# Designing an antibody Fv against glycine cleavage system H protein

Target, glycine cleavage system H protein from Rhizobium etli: MLKFTAEHEWLELDGDVATVGITTYAVEQLGDLVFVELPEVGKSFSKNDDAATVESVKAASEVYCPLDGEITAVNDAIVADPSLINSDPQGAGWFFKLKLKNRADADGLLDEAAYKELIA

Starting Fv, with heavy (HC) and light (LC) chains each numbered sequentially: VH: QVQLQESGPGLVKPSETLSLTCTVSGGSVSNYNWSWIRQPPGKGLEWIGYIFYSRITNYNPSLKSRVTISVDTAKNQFSLNLNSVTAADTAVYYCARLEMMFARKKGGGYSLDVWGQGTPVTVSS VL: DIVMTQSPLSLPVTPGEPASMSCRSSQSAQLVWGMLLFDWYLQKPGQSPQLLIYLASNRYSGVSDRFSGSGSGTNFTLKISRVEAEDVGVYYCMQLYDDFYTFGPGTKVDIK

This is the structural model for those sequences.
Amino acid sequence: MLKFTAEHEWLELDGDVATVGITTYAVEQLGDLVFVELPEVGKSFSKNDDAATVESVKAASEVYCPLDGEITAVNDAIVADPSLINSDPQGAGWFFKLKLKNRADADGLLDEAAYKELIA
Amino acid sequence: QVQLQESGPGLVKPSETLSLTCTVSGGSVSNYNWSWIRQPPGKGLEWIGYIFYSRITNYNPSLKSRVTISVDTAKNQFSLNLNSVTAADTAVYYCARLEMMFARKKGGGYSLDVWGQGTPVTVSS
Amino acid sequence: DIVMTQSPLSLPVTPGEPASMSCRSSQSAQLVWGMLLFDWYLQKPGQSPQLLIYLASNRYSGVSDRFSGSGSGTNFTLKISRVEAEDVGVYYCMQLYDDFYTFGPGTKVDIK
Repeated sequence: MLKFTAEHEWLELDGDVATVGITTYAVEQLGDLVFVELPEVGKSFSKNDDAATVESVKAASEVYCPLDGEITAVNDAIVADPSLINSDPQGAGWFFKLKLKNRADADGLLDEAAYKELIA
Repeated sequence: QVQLQESGPGLVKPSETLSLTCTVSGGSVSNYNWSWIRQPPGKGLEWIGYIFYSRITNYNPSLKSRVTISVDTAKNQFSLNLNSVTAADTAVYYCARLEMMFARKKGGGYSLDVWGQGTPVTVSS
Repeated sequence: DIVMTQSPLSLPVTPGEPASMSCRSSQSAQLVWGMLLFDWYLQKPGQSPQLLIYLASNRYSGVSDRFSGSGSGTNFTLKISRVEAEDVGVYYCMQLYDDFYTFGPGTKVDIK
């Protein structure tokens, strides 16, 4: 199940684990990515805490943790090659996996139709 | 603190290549992003281009066919080559650092925070 | 192509009084995740330019709080709450749009 935030994060839910990244729209605004910093595995975050950082040739921005949870995995491939995010932002360009504190919190996030309306 | 100094010829003949070097001190050329800017006599500033620490380059579209920016890590320098110059290329040339500036609660963008003193270049027969 | 204009091109000022200048762009300042990629620079007589304001409204380190920037879209304003003699020079706006940096033509501030 795919969910979105107003801060241009996407979540792919599988039970109480969310895979998190940044949307195609966010990547298009940033341009060529040159640097990514990912959180430590095992660290807990609250919703809207700064979890990761991206930097492009235009700007840098923080990637917020979309829901309360604990980091269970990070994508070392995008640290080694940030351009993977440009080529496949909502697939191989994923950032981290988050074990949700409360799975029901995801019900308050945007579905794809609501997100598309937000970025129109 | 990072300091920048431009060097190169003050006079270049039409149709030749203008070559300028910016020497970086107080930091490594490999750790930052760099830009060239010029100012024709009595006129405003014109962005020429940049080179990122990743070696990604981008150039002003009006100059793109003639300009190259490069880095020499051994000499701790970056350079500007501008081919086929004309009198319109007469200007003071500045090198500058293109540095990430952060806003509270938002993120950051690049600004030209450190500038060289500028070097005048005249294109004349 | 981007066309940037600044108004006024020449701004005579009296020390101690406020001053205001504007910059207009033919293209809206690009929002990258809500950030306005727009700067102000000052070039004092005989000197290199120096950064004053970044991301539309943030003062660079060491810049007096007499300076403030504001704006969005195509219109940006720089204000000096109380002009001092050292504020004399040419003020340039700069915008990132479509991967390219473009400077405005400058506002020259001089003492009356």

All structures and binding outcomes here are computed predictions, not measurements.

## Trial 1: HC I56->V, HC G108->R

Q: HC I56 (CDR-H2) rests against target V57, and HC G108 (CDR-H3) forms a backbone hydrogen bond with target A60. How do valine and arginine fare?

A: Predicted affinity is lower. The model cannot place the binder reliably, so neither replacement can be singled out. The start remains the parent sequence.

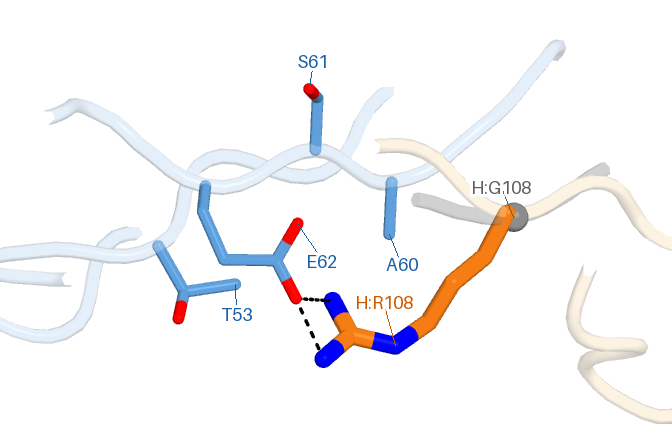
HC G108->R near target A60, S61 and E62, with the old side chain gray, the new one orange and target residues blue. Dashes in these pictures mark polar contacts in a single prediction; the discussion ignores those that don't recur across predictions.

## Trial 2: HC G108->Y, LC V32->S

Q: HC G108 bonds to target A60, while LC V32 (CDR-L1) contacts target L30 and A59. What follows from tyrosine and serine?

A: Predicted binding is greatly reduced, and no dependable pose emerges. Serine may sacrifice a hydrophobic contact, or tyrosine may crowd the loop. Neither is kept.

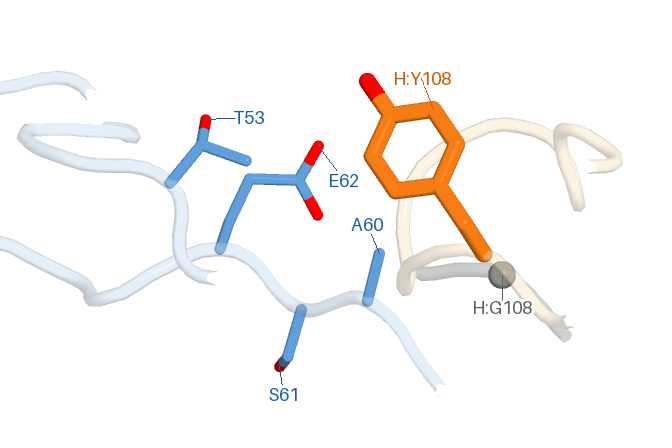
HC G108->Y near target A60, S61 and E62.

## Trial 3: HC G108->A, LC V32->R

Q: What if the same positions, facing target A60 and L30/A59, take alanine and arginine?

A: The modelled interaction gets much weaker, and the pair is dropped. The pose is again uncertain, though a long, charged arginine plausibly suits valine's nonpolar spot poorly.

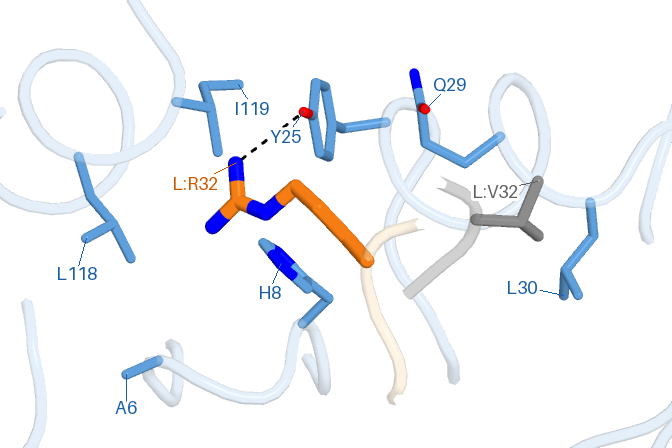
LC V32->R near target H8, Y25, Q29 and L30.

## Trial 4: HC F52->W, HC M100->F

Q: HC F52 (CDR-H2) lies against target V57, and HC M100 (CDR-H3) against target E55, A59 and A60. What do bulkier side chains do?

A: This variant is predicted to bind worse and is discarded. Crowding is possible, but there is no trustworthy pose to show it.

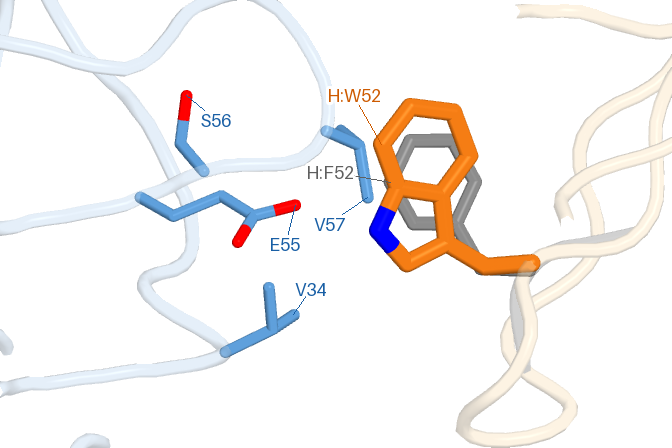
HC F52->W near target V34 and V57.

## Trial 5: HC K106->R, LC Q30->E

Q: HC K106 (CDR-H3) only grazes target S61 and E62, as LC Q30 (CDR-L1) does target K58. What happens with arginine and glutamate?

A: Predicted affinity is much higher, and this becomes the parent sequence. HC R106 forms a salt bridge with target E7, hydrogen-bonds to S61 and the E62 backbone, and lies against Y64. Its flat guanidinium group, rich in hydrogen-bond donors, probably explains much of the gain, although the replacements are not separated. LC E30 makes no lasting contact, but LC L31 now reaches target Q29, and LC V32 reaches target H8 and A26.

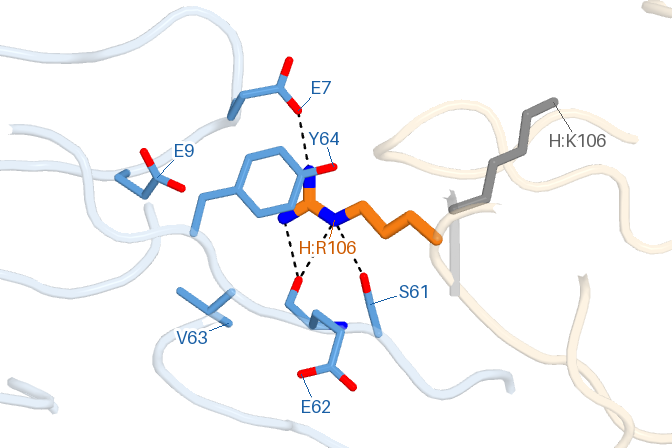
HC K106->R near target E7, S61, E62 and Y64.

## Trial 6: HC M100->R, HC R106->Q

Q: HC M100 touches target E55, A59 and A60, while HC R106 engages target E7, S61, E62 and Y64. What do arginine and glutamine, respectively, bring?

A: Predicted binding is reduced, so the parent sequence stands. HC R100 gains a salt bridge with target E55 but leaves both alanines, and HC Q106 holds nothing steadily. The new bridge apparently cannot repay those losses.

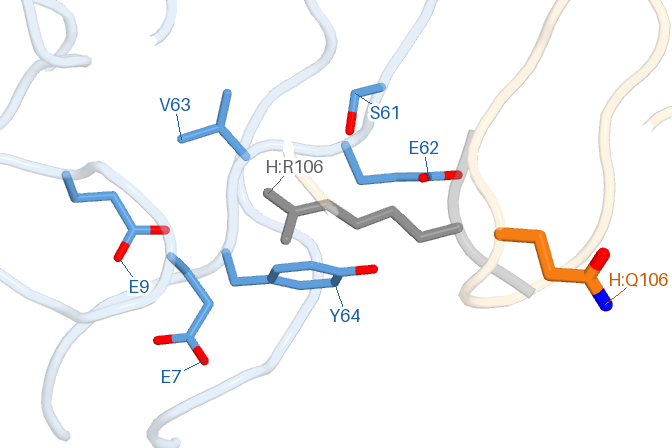
HC R106->Q near target E7, S61, E62 and Y64.

## Trial 7: HC G107->V, HC G108->D

Q: In CDR-H3, HC G107 brushes target A60 and S61, and HC G108 bonds to the A60 backbone. How do valine and aspartate compare?

A: Predicted binding is essentially unchanged, and the parent sequence is retained. HC D108 keeps the backbone bond, HC V107 makes only faint contact, and gains and losses elsewhere seem to balance. Glycine is thus not essential at HC 108.

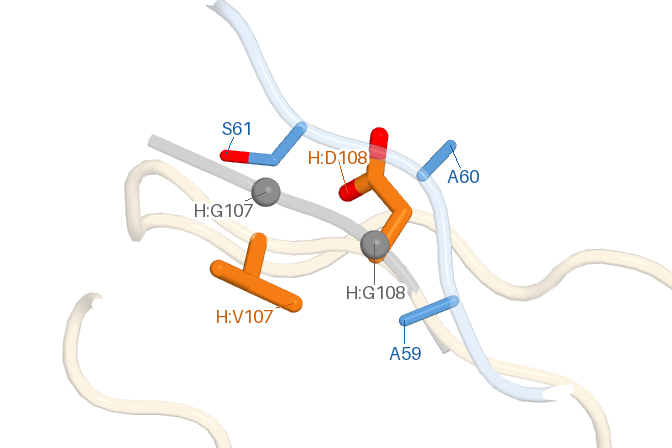
HC G107->V and HC G108->D near target A59, A60 and S61.

## Trial 8: HC I56->F, HC G108->M

Q: HC I56 meets target V57, and HC G108 bonds to target A60. What is the effect of phenylalanine and methionine?

A: Predicted affinity is far lower, and both are dropped. No reliable pose is found. Since aspartate is tolerated at HC 108, merely losing glycine is an unlikely explanation.

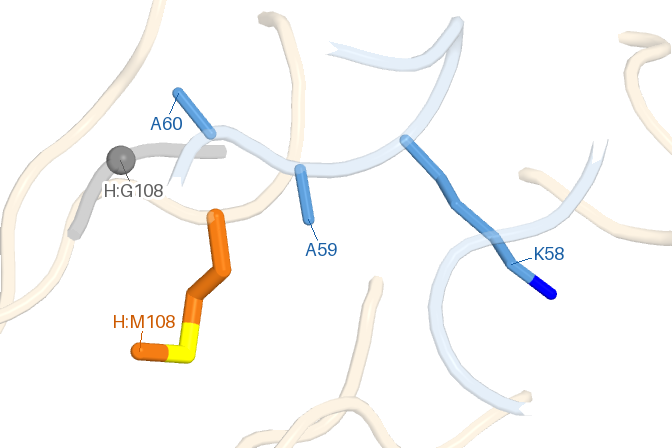
HC G108->M near target K58, A59 and A60.

## Trial 9: HC F102->M, LC L96->I

Q: HC F102 (CDR-H3) sits against target A60, and LC L96 (CDR-L3) against target K58. Do methionine and isoleucine behave similarly?

A: The modelled interaction gets far weaker, and neither is kept. HC M102 just skims target E62, LC I96 loses target K58, and the LC D99 salt bridge to that lysine disappears. Shape seems to matter beyond hydrophobicity.

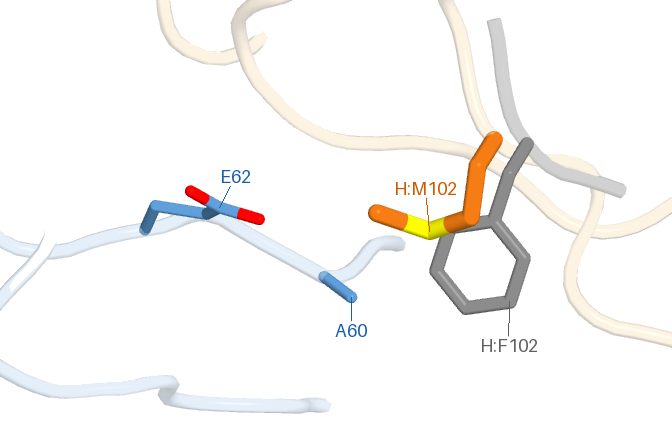
HC F102->M near target A60 and E62.

## Trial 10: LC M35->L, LC F100->Y

Q: LC M35 (CDR-L1) contacts target A59, while LC F100 (CDR-L3) has no stable target contact. What do leucine and tyrosine change?

A: Predicted binding is improved, making this the parent sequence. LC L35 only brushes target A59 and A60, LC Y100 still lacks steady contact, and LC V32 leaves target L30. These contacts do not explain the gain.

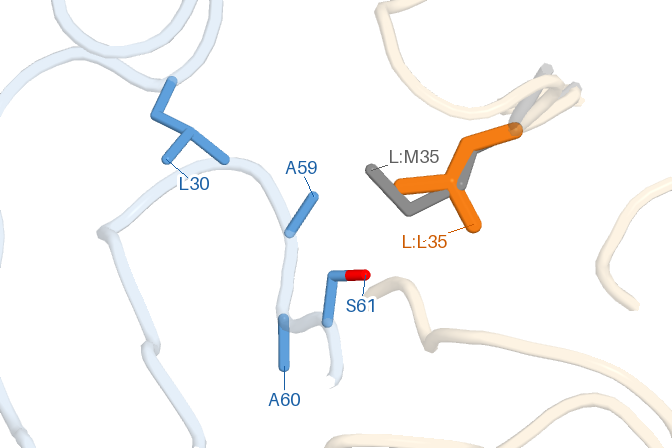
LC M35->L near target A59 and A60.

## Trial 11: HC F52->H, HC S54->T

Q: In CDR-H2, HC F52 touches target V57, and HC S54 grazes target V34. How do histidine and threonine fare?

A: Predicted affinity is about the same, so the parent sequence stays. HC H52 contacts both valines and HC T54 meets target V34. Losses elsewhere, including the HC Y110 bond to target S56, may offset this.

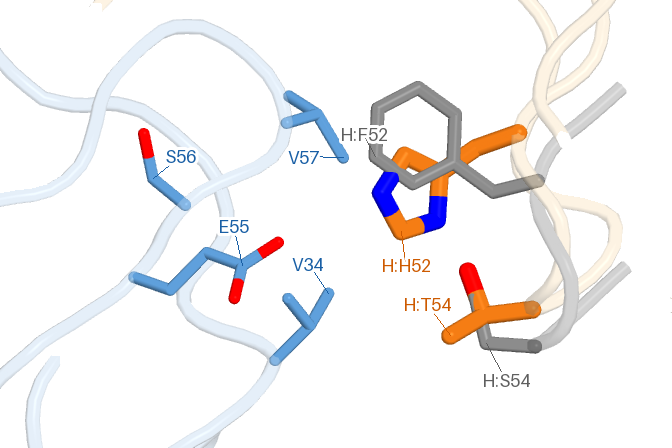
HC F52->H and HC S54->T near target V34 and V57.

## Trial 12: HC G107->L, LC D99->P

Q: HC G107 now hydrogen-bonds through its backbone to target E62, and LC D99 (CDR-L3) forms a salt bridge with target K58. What follows from leucine and proline?

A: The variant is predicted to bind much worse and is set aside. Both interactions vanish, and HC R106 trades target E7 and S61 for D50. Uncharged proline cannot pair with lysine, and leucine may displace the CDR-H3 tip.

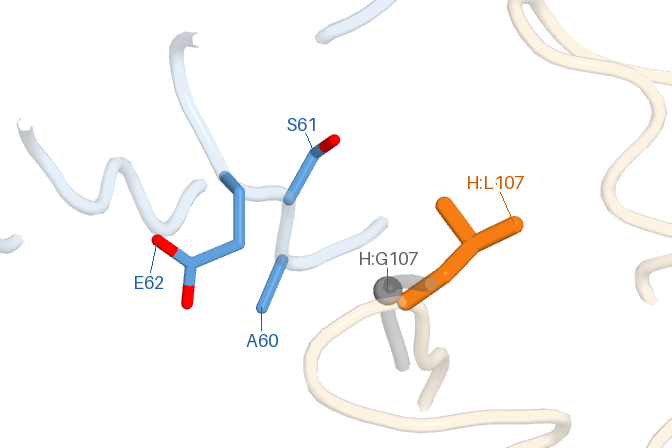
HC G107->L near target A60, S61 and E62.

## Trial 13: HC K105->R, LC W33->F

Q: HC K105 (CDR-H3) has no lasting target contact. LC W33 (CDR-L1) nestles among target H8, A26, L30, V54 and S61 and hydrogen-bonds to the E7 backbone. What do arginine and phenylalanine do?

A: Predicted affinity is lower, and the pair is dropped. HC R105 remains unengaged, while LC F33 loses target V54 and the hydrogen bond. Its smaller ring, lacking the indole NH, is the likelier cause.

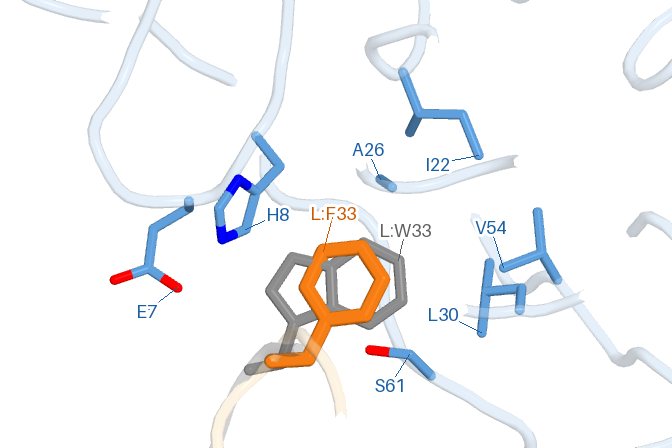
LC W33->F near target E7, H8, L30 and V54.

## Trial 14: HC G107->D, HC Y110->F

Q: HC G107 bonds to target E62. HC Y110 (CDR-H3) lies along target E55, V57 and K58, hydrogen-bonding to E55 and the S56 backbone. What happens with aspartate and phenylalanine?

A: The modelled interaction gets weaker, so neither carries forward. Without a hydroxyl, HC F110 loses both hydrogen bonds. HC D107 bonds to target S61 but sits near the like-charged E62, and HC R106 loses its polar contacts. Either replacement could contribute.

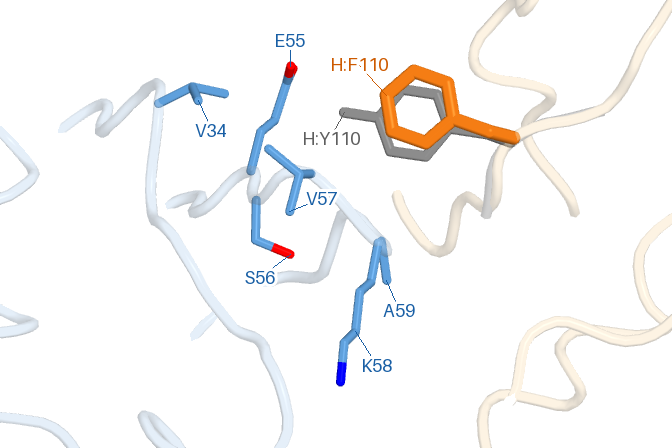
HC Y110->F near target E55, S56, V57 and K58.

## Trial 15: HC Y50->K, HC R106->G

Q: HC Y50 (CDR-H2) skims target V57, while HC R106 spans target E7, S61, E62 and Y64. How do lysine and glycine compare?

A: Predicted binding is sharply reduced, leaving the parent sequence in place. HC K50 bonds to the target V57 backbone, but HC G106 only grazes target E62. Losing arginine's network probably dominates.

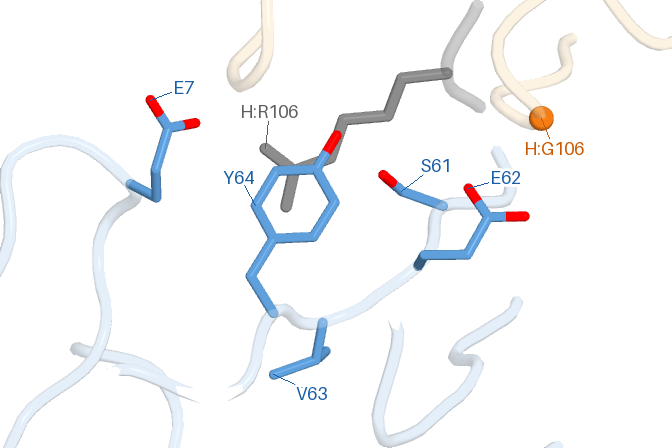
HC R106->G near target E7, S61, E62 and Y64.

## Trial 16: HC R106->F, LC D99->E

Q: HC R106 pairs with target E7, and LC D99 with target K58. What results from phenylalanine and glutamate?

A: Predicted affinity is much lower, and both are discarded. HC F106 rests on target E62 without arginine's polar bonds. LC E99 keeps its charge yet hardly reaches target K58, suggesting that this bridge depends on geometry too.

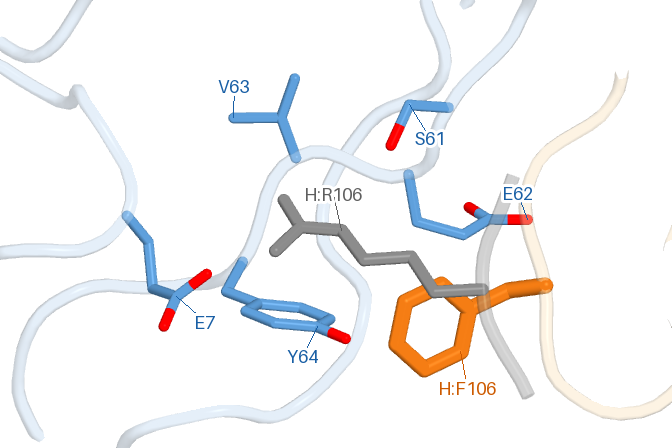
HC R106->F near target E7, S61, E62 and Y64.

## Trial 17: HC Y53->D, LC L31->E

Q: HC Y53 (CDR-H2) hydrogen-bonds to the target V34 backbone, and LC L31 (CDR-L1) leans on target Q29. What do acidic replacements do?

A: This pair is predicted to bind far worse and is not kept. HC D53 retains only faint contact with target V34. LC E31 makes a backbone bond to target Q29 and LC E30 pairs with target K58, but HC G107 and HC Y110 each lose a hydrogen bond. Added negative charge may also suit this acidic target poorly.

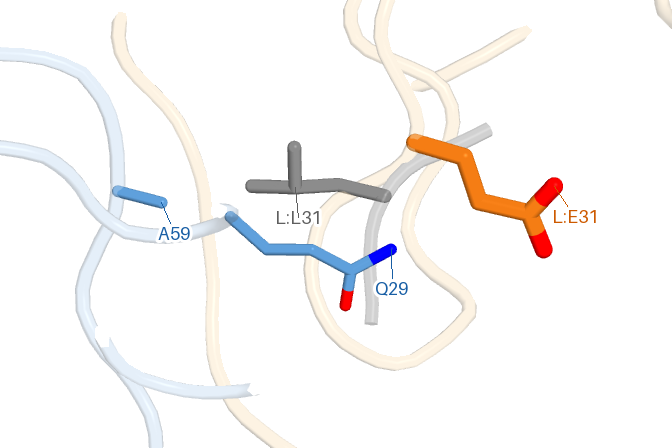
LC L31->E near target Q29 and A59.

## The final design and what the target wants

The best design carries HC K106->R, LC Q30->E, LC M35->L and LC F100->Y. It is predicted to bind far better than the start, with a confidently modelled interface.

Final sequence: VH: QVQLQESGPGLVKPSETLSLTCTVSGGSVSNYNWSWIRQPPGKGLEWIGYIFYSRITNYNPSLKSRVTISVDTAKNQFSLNLNSVTAADTAVYYCARLEMMFARKRGGGYSLDVWGQGTPVTVSS VL: DIVMTQSPLSLPVTPGEPASMSCRSSQSAELVWGLLLFDWYLQKPGQSPQLLIYLASNRYSGVSDRFSGSGSGTNFTLKISRVEAEDVGVYYCMQLYDDYYTFGPGTKVDIK

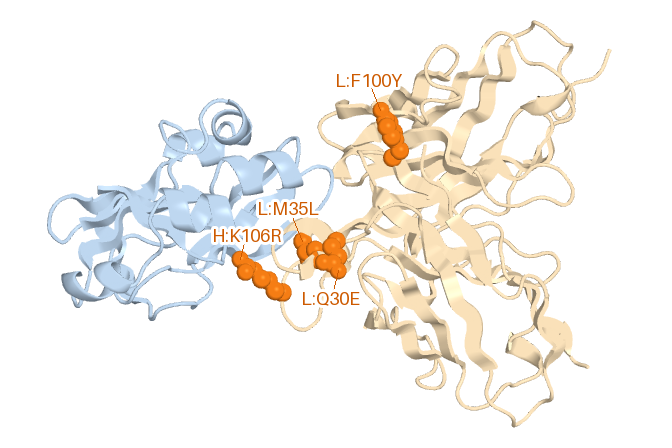
The final complex, with the target pale blue, the binder pale orange and side chains that differ from the start as orange spheres.

The predictions favor arginine at HC 106 for target E7 and the strand around E62, and tyrosine at HC 110 for target E55 and S56. They favor tryptophan at LC 33 between target H8, L30 and V54, with LC L31 and LC V32 against the target helix. Target K58 is best served by leucine at LC 96 and aspartate at LC 99. HC Y53 holds target V34, HC F52 and HC I56 cover target V57, and HC M100 covers target A59 and A60. Glycines at HC 107 and 108 supply backbone bonds, though valine and aspartate are tolerated there together.

The predictions argue against removing the HC 106 arginine, stripping hydrogen-bond donors from the aromatic side chains, placing acid beside target E62, or disturbing the contacts to target K58. Because every trial pairs two replacements, these single-position preferences remain inferences.